Client: An aspartate stands out at this site, a negative charge on a helix that also exposes valine and alanine. The target is a DUF3887 domain-containing protein from Mycolicibacterium insubricum, and the binder is a nanobody.

Target sequence: MAVVALLLATMTGCSRHDDSTQPSPDAAQHAVALLDALVRGDTGDVTAEFDSTMRESLSADQLAVSWAGYQSMLGAYQSHGDPTQVARGDLTVVSVPLTMANAPGEFRVTFRPDGTVAGLWLLKAGVPIP

Starting nanobody: QVQLVESGGGPVEAGGSLRLSCAASGRISSNILLAWFRQAPGKEREFLSVLIWSSGSTSIADSVKGRFTMSRDPAKITVYLQMNGLKPEDTAVYYCAAFTLYISEDGNPFVKLEDWGQGTQVTVSS

Folding the sequences together gives this model.
């Protein structure tokens, strides 16, 4: 007759995250891919990722003119920095810092959980995320 | 509402030059942007250039930089696209478009399409 004592080790990690606070791990790469498409002039590839509300609000032609207008305000696009991301409810907001010829900017994209784009902004640097 | 009248298209030999014109009339916002696009058969519409009327600032797409320039007649709401060193690949319908620029408190540019011109054909022969 053998009595087996089972030791349960519980691991408590300081780095565990819950879903309500976790940004999507692919969102930063997705935002940079959208920026790269915008810079190439492939604005149809960008708008193809939009949710239905965004598609009704911003056409590929409007996006092309907005990008050109943005560069007229801040100078020509030169490069981007490392993206950062935050969660806002079930949305993921990605900020990509932009080096422009005359003043710094920010490319900001909001993703739904299904990966569609719920928002896209071309900003002056330093605008807080609401 | 804005009305756009384009002119200046036509046939031209490779290496040649053309100047396109787009005259805007009707209800014109002080924040109007006038832009040139082109579309070749079977291809997506391509942005070429935009002029911000209030400042005269222009932006030119990299694909045509150095060959195409955009300018305006300040006496009337008219913009031009000067096309030099034309190649058969420049054959397309060229469109003028009007947008109104809005700037948010955060500096975000938003443009609203007002209208397209009817287009003018440019045909570059070899």
């Amino acid at each position: 007759m053998a009595v087996v004592a089972l030791l349960l080790a519980t691991m408590t990690g300081c780095s565990r995250h819950d879903d309500s606070t976790q940004p999507s791990p692919d969102a930063a790469q997705h935002a940079v891919a959208l920026l790269d498409a915008l810079v190439r002039g492939d604005t149809g590839d960008v708008t193809a990722e939009f949710d239905s509300t965004m598609r009704e609000s911003l056409s590929a032609d409007q996006l092309a003119v907005s990008w050109a207008g943005y560069q007229s305000m801040l100078g020509a696009y030169q490069s981007h920095g490392d993206p950062t991301q935050v969660a806002r409810g079930d949305l993921t907001v990605v900020s990509v810092p932009l080096t422009m010829a005359n003043a710094p900017g920010e490319f900001r994209v909001t993703f739904r959980p299904d990966g569609t784009v719920a928002g896209l902004w071309l900003l002056k640097a330093g605008v807080p995320i609401p | 509402q804005v009305q756009l009248v384009e002119s200046g298209g036509g046939p031209v030999e490779a290496g040649g030059s053309l100047r396109l014109s787009c005259a805007a009339s009707g209800r014109i916002s002080s924040n109007i942007l006038l832009a040139w696009f082109r579309q070749a058969p079977g291809k997506e519409r391509e942005f070429l250039s935009v002029l911000i009327w209030s400042s005269g600032s222009t932006s030119i797409a990299d694909s045509v930089k150095g060959r195409f320039t955009m300018s305006r007649d300040p006496a009337k709401i008219t913009v031009y696209l000067q096309m030099n060193g034309l190649k058969p690949e420049d054959t397309a319908v060229y469109y003028c478009a009007a947008f109104t620029l809005y700037i948010s408190e955060d500096g975000n540019p938003f443009v609203k399409l007002e209208d397209w011109g009817q287009g003018t054909q440019v045909t570059v022969s070899s």

How do they meet?

Consultant: All structures and outcomes here are computational predictions, not measurements. Numbering runs sequentially along each chain, without an antibody scheme. That aspartate, target D61, forms a salt bridge with the binder's framework R45. The binder's F37, F47 and W116 cover the helix around it, CDR2 lies farther along by target A68 and S72, and CDR3 spans the helix and a strand carrying target W121 to L123.

Client: With the starting design as the incumbent, what do P109V and V111Q do together in the binder's CDR3?

Consultant: The design ranks far worse. P109 rests against target Y70 and L122, while V111 contacts Q62 and V65 and hydrogen bonds to Q62 through its backbone. The mutant cannot be placed reliably on the target, so there are no new contacts to read, and neither mutation can be blamed alone.

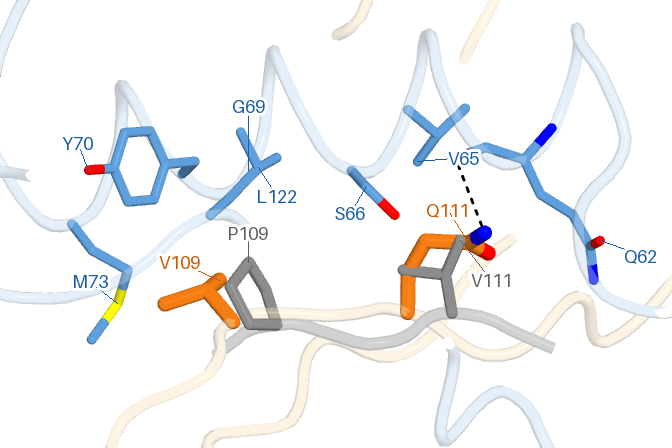
Binder mutations P109V and V111Q near target Q62, V65, Y70 and L122, with old side chains gray, new ones orange and target residues blue. In every panel, a dashed line is a polar contact in that particular model; the text counts only contacts that most of the models share.

Client: What about D106Y, in the same loop?

Consultant: It is predicted to be tolerated, ranking about level, and the incumbent stays. D106 touches target V127, whereas tyrosine finds no lasting partner. That contact seems to count for little.

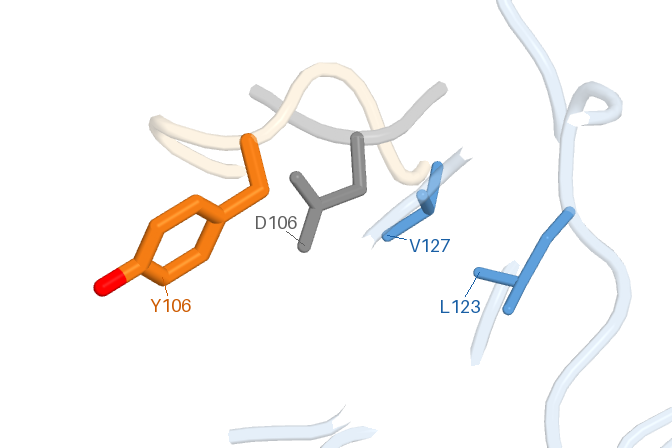
Binder mutation D106Y with target L123 and V127.

Client: And F99G with L113M, both in CDR3?

Consultant: This pair is predicted to bind far worse. The ring of F99 covers target Q62 and V65, and glycine leaves nothing to do that job. Methionine at 113 reaches V65, where leucine only grazes Q62. Losing the ring is a plausible cause, though the two mutations are not separated.

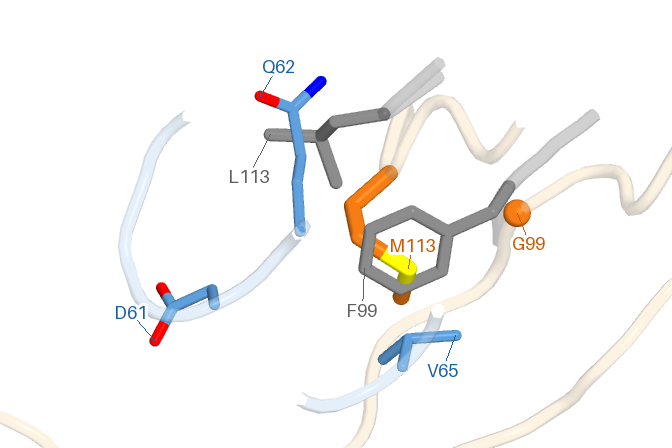
Binder mutations F99G and L113M with target D61, Q62 and V65.

Client: How does S59Y fare in CDR2?

Consultant: It ranks better and becomes the incumbent. Serine meets only target A68, while tyrosine extends to Q71 as well, probably because a broad ring can cover more of the helix surface. In CDR3, D106 and N108 also gain backbone hydrogen bonds to the backbone of target K124 and L122, respectively.

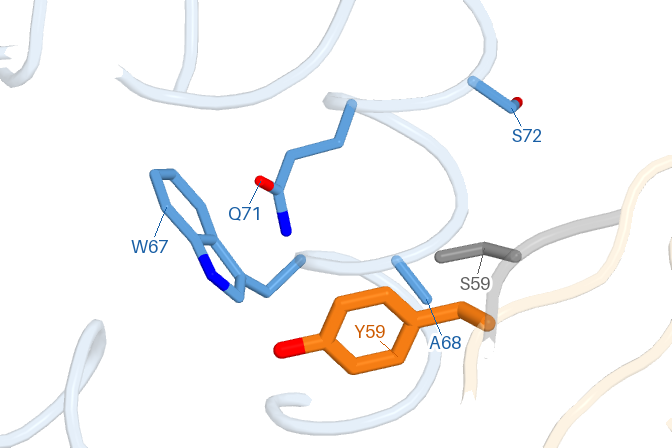
Binder mutation S59Y with target A68, Q71 and S72.

Client: Suppose G107S and F110L go into CDR3 of that design.

Consultant: They are predicted to be severely damaging. G107 lightly brushes target Y70, M73, L122 and K124, and F110 brushes S66. Afterwards, serine just skims W121 and leucine has no consistent contact. The nanobody settles differently, with D106 losing target K124 and V127, and P109 losing Y70. One or both original residues may help shape the loop.

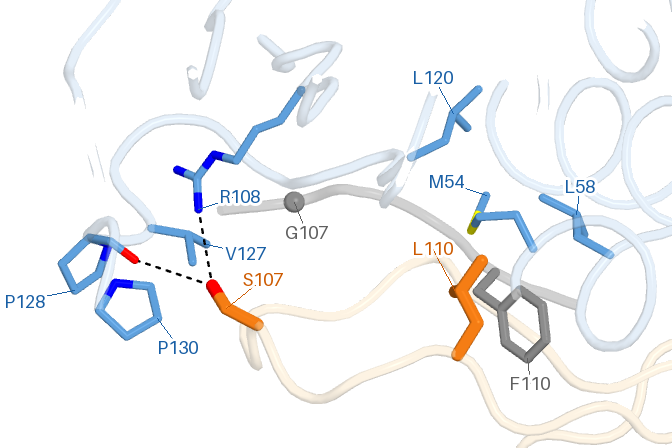
Binder mutations G107S and F110L, with the old binder laid onto the new pose, near target M54, L58, R108, L120 and V127.

Client: What happens with V50Y in CDR2?

Consultant: The design ranks far worse. Valine sits at the edge of contact with target V65 and A68. Tyrosine presses against A68 and G69 and hydrogen bonds to their backbone and to S72. These added contacts do not explain the result, though the larger side chain may crowd the helix.

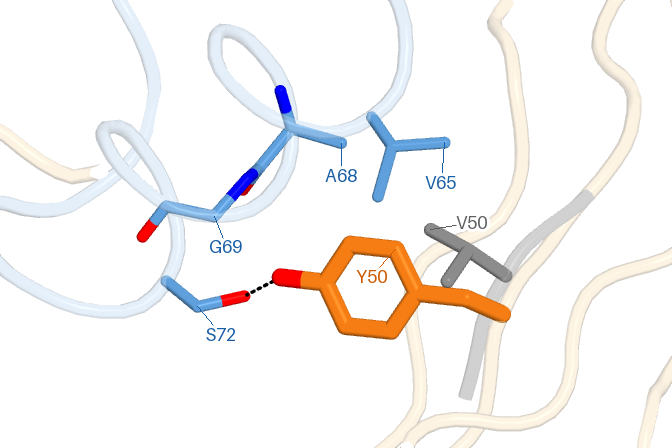
Binder mutation V50Y with target V65, A68, G69 and S72.

Client: Back in CDR3, what does P109I do?

Consultant: It is predicted to be advantageous, and this design takes over as the incumbent, keeping Y59. Proline contacts target S66, Y70 and L122. Isoleucine lies against Y70 and M73 and makes a backbone-to-backbone hydrogen bond with L122. Unlike proline, it has an amide hydrogen to donate, and its hydrocarbon side chain suits those largely nonpolar neighbours, so both features may help.

Elsewhere, the binder's L101 gains target M73, and V111 gains contact and a backbone hydrogen bond with S66. The improvement comes even though D106 lets go of K124 and V127, and N108 loses its backbone pairing with L122.

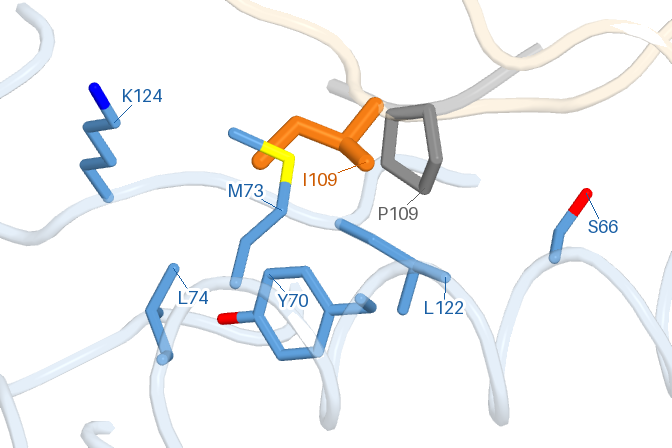
Binder mutation P109I with target S66, Y70, M73 and L122.

Client: And V111H, two positions along?

Consultant: Predicted binding is far worse. Valine nestles among target Q62, V65 and S66, with its backbone hydrogen bonded to Q62 and S66. With histidine, no dependable arrangement of the complex emerges. A larger, polar ring may not fit where the backbone comes so close to the helix.

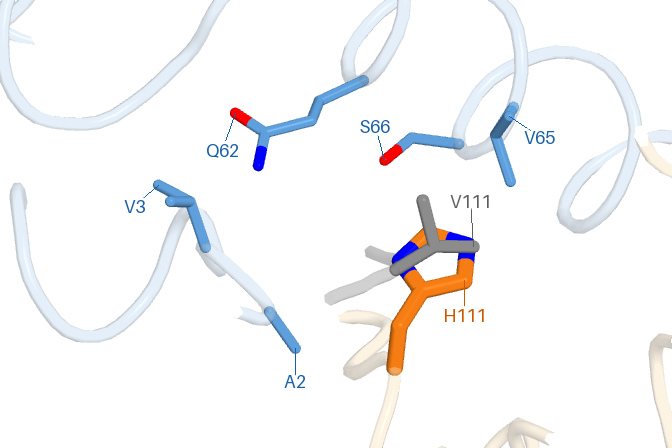
Binder mutation V111H with target Q62, V65 and S66.

Client: How about L101F, also in CDR3?

Consultant: That ranks far below the incumbent. Leucine lies over target G69 and M73, but phenylalanine holds no stable contact, and V111 loses its hydrogen bond to S66. Both side chains are hydrophobic, which suggests that size and shape matter here.

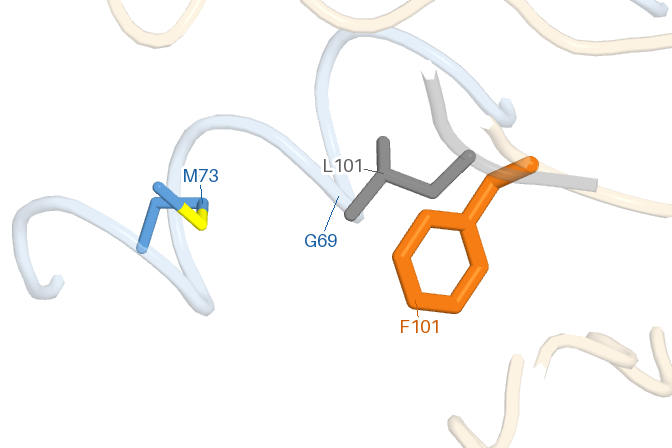
Binder mutation L101F with target G69 and M73.

Client: What does V111R give?

Consultant: It is predicted to be highly damaging. Arginine keeps none of valine's hold on target Q62, V65 and S66, and the nanobody moves. V50 picks up A68, but L101 leaves G69 and M73, and N108 loses a hydrogen bond to the L122 backbone. A long, charged side chain appears ill suited to this close approach.

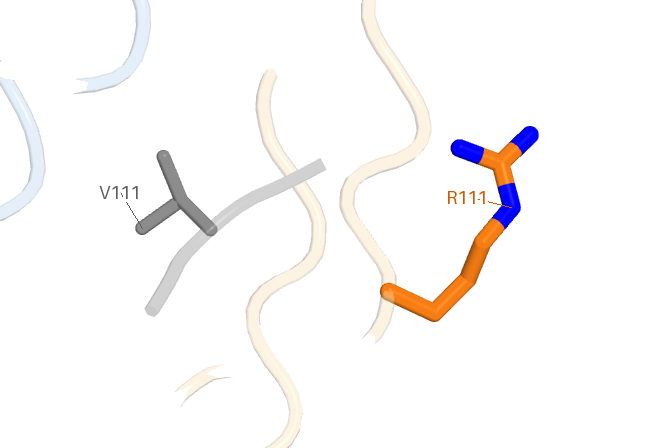
Binder mutation V111R, with the old binder laid onto the new pose and no target residue near enough to draw.

Client: Over in CDR1, what is the effect of L33G?

Consultant: The design ranks worse. Leucine only grazes target V65 and G69, and glycine has no persistent contact. V50 closes in on V65 and A68, and L113 on D61, while V111 loses its hydrogen bond to Q62. L33 may support the surrounding binder residues more than its light contact suggests.

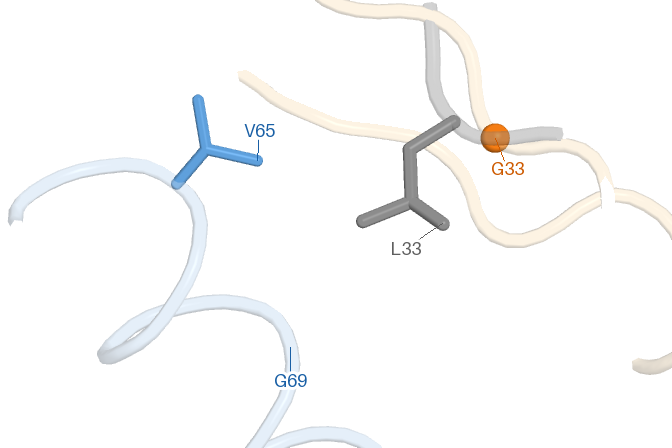
Binder mutation L33G with target V65 and G69.

Client: And N108I in CDR3?

Consultant: It is predicted to bind worse. Asparagine leans on target W121 and hydrogen bonds to the L122 backbone. Isoleucine, with no polar side-chain group, contacts L123 instead. G107 gains a backbone bond to K124, but V111 loses its contact with Q62 and its hydrogen bonds to Q62 and S66. The amide probably helps position the loop along the strand.

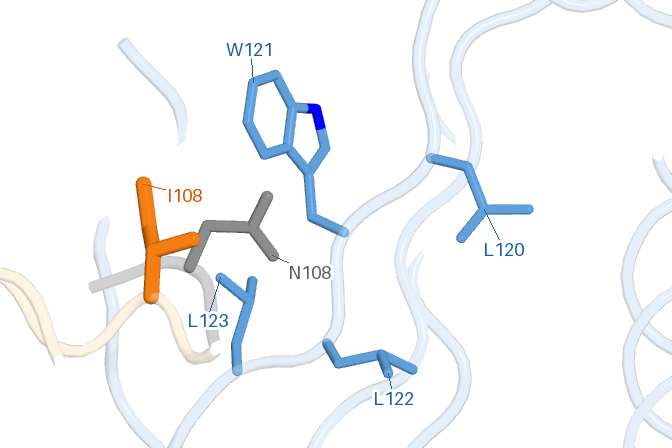
Binder mutation N108I with target W121, L122 and L123.

Client: What comes of F99I?

Consultant: It ranks far worse. Phenylalanine covers target Q62 and V65, whereas the isoleucine design has no trustworthy placement at all. Hydrophobicity alone seems insufficient at 99.

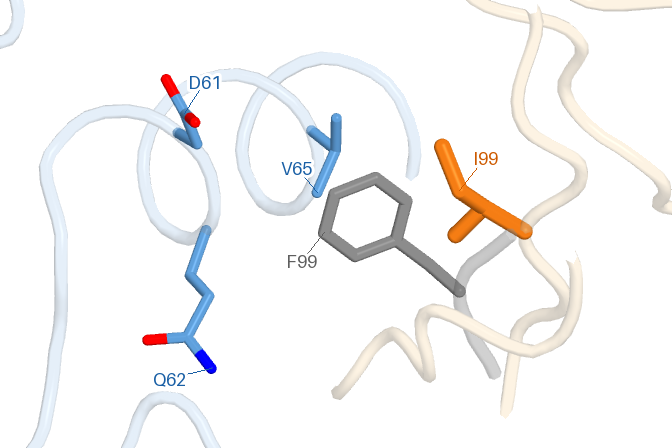
Binder mutation F99I with target D61, Q62 and V65.

Client: And F99Y together with I109L?

Consultant: The combination is predicted to be strongly damaging. Tyrosine keeps target V65 but loses Q62. Leucine retains Y70 and the backbone bond to L122, while trading M73 for S66. N108 gains L123, and V111 loses its hydrogen bond to S66. Either the added hydroxyl or the altered branching could be responsible.

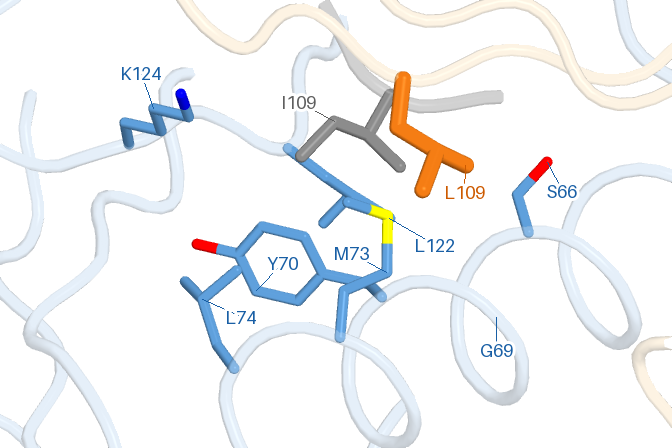
Binder mutation I109L with target S66, Y70, M73 and L122.

Client: How does V50I compare?

Consultant: It ranks worse. Isoleucine makes firmer contact with target V65, which valine only skims along with A68, so the contacts offer no clear cause. Taken with V50Y, the result suggests little room for anything larger than valine.

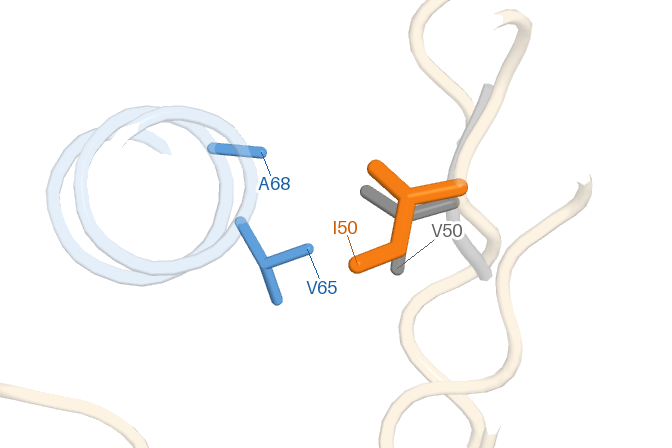
Binder mutation V50I with target V65 and A68.

Client: What about Y59F in CDR2 with D106G in CDR3?

Consultant: This design is predicted to bind better and becomes the incumbent. Y59 at this stage contacts target A68, Q71 and S72 and hydrogen bonds to the backbone of the latter two. Phenylalanine keeps the packing without those bonds, so the hydroxyl looks dispensable. D106, by now against target W121, gives way to a glycine that lightly touches W121, L123 and V127. E114 gains a hydrogen bond to Q62 as V111 loses its own. Neither mutation can take the credit alone.

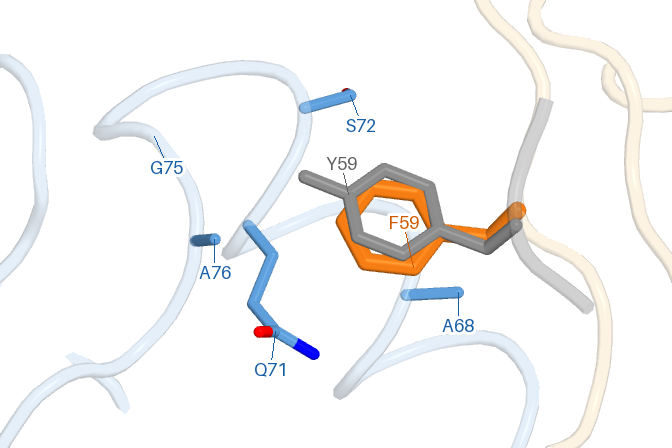
Binder mutation Y59F with target A68, Q71 and S72.

Client: And V111P on that background?

Consultant: It ranks far worse. Valine contacts target Q62 and V65, with a backbone hydrogen bond to S66. Proline contacts V65 and S66 and bonds to Q62 instead. F47 and V50 gain A68, and G106 pairs with the K124 backbone, but I52 and F59 lose S72, and L101 loses M73. Proline's constrained backbone may reshape the loop and loosen the hold farther along the helix.

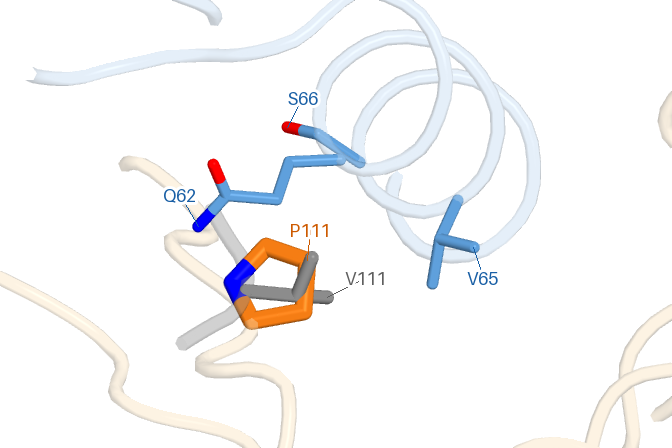
Binder mutation V111P with target Q62, V65 and S66.

Client: Which design is best overall?

Consultant: The one carrying S59F, D106G and P109I relative to the start. It ranks far better than the starting design, and its interface is predicted with confidence.

Final nanobody: QVQLVESGGGPVEAGGSLRLSCAASGRISSNILLAWFRQAPGKEREFLSVLIWSSGSTFIADSVKGRFTMSRDPAKITVYLQMNGLKPEDTAVYYCAAFTLYISEGGNIFVKLEDWGQGTQVTVSS

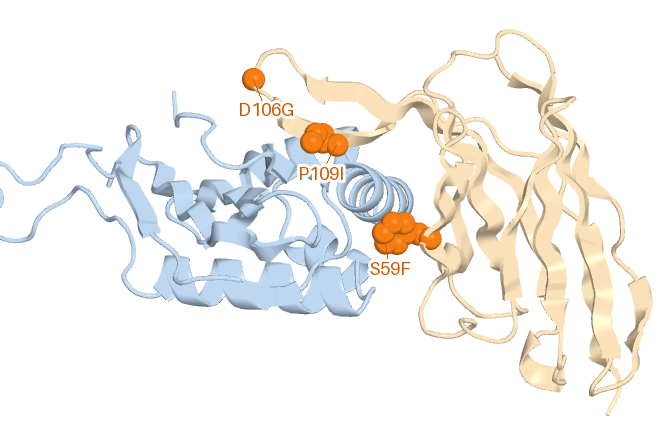
The whole final complex, with the target pale blue, the binder pale orange and side chains that differ from the start as orange spheres.

Client: So what does this target want from a binder?

Consultant: The predictions favor mostly nonpolar cover along the helix, with polar anchors at its margins. Around target D61 to V65, the binder's F37, F47, W116 and R45 salt bridge persist, although no mutation tests them. They are joined by L33, F99 and V111, with phenylalanine preferred at 99 and compact valine at 111. Farther along, an aromatic ring at binder position 59 covers target A68, Q71 and S72, while L101 and I109 gather around M73. At the strand, the favored arrangement has the N108 amide and the I109 backbone hydrogen bonding to target L122. Position 106 appears permissive.

The predictions discourage larger side chains at binder positions 50 and 101, bulky polar residues or proline at 111, isoleucine at 99 or 108, glycine at 33, and the paired changes at 107 and 110. Throughout, they favor a close fit over simply adding contacts.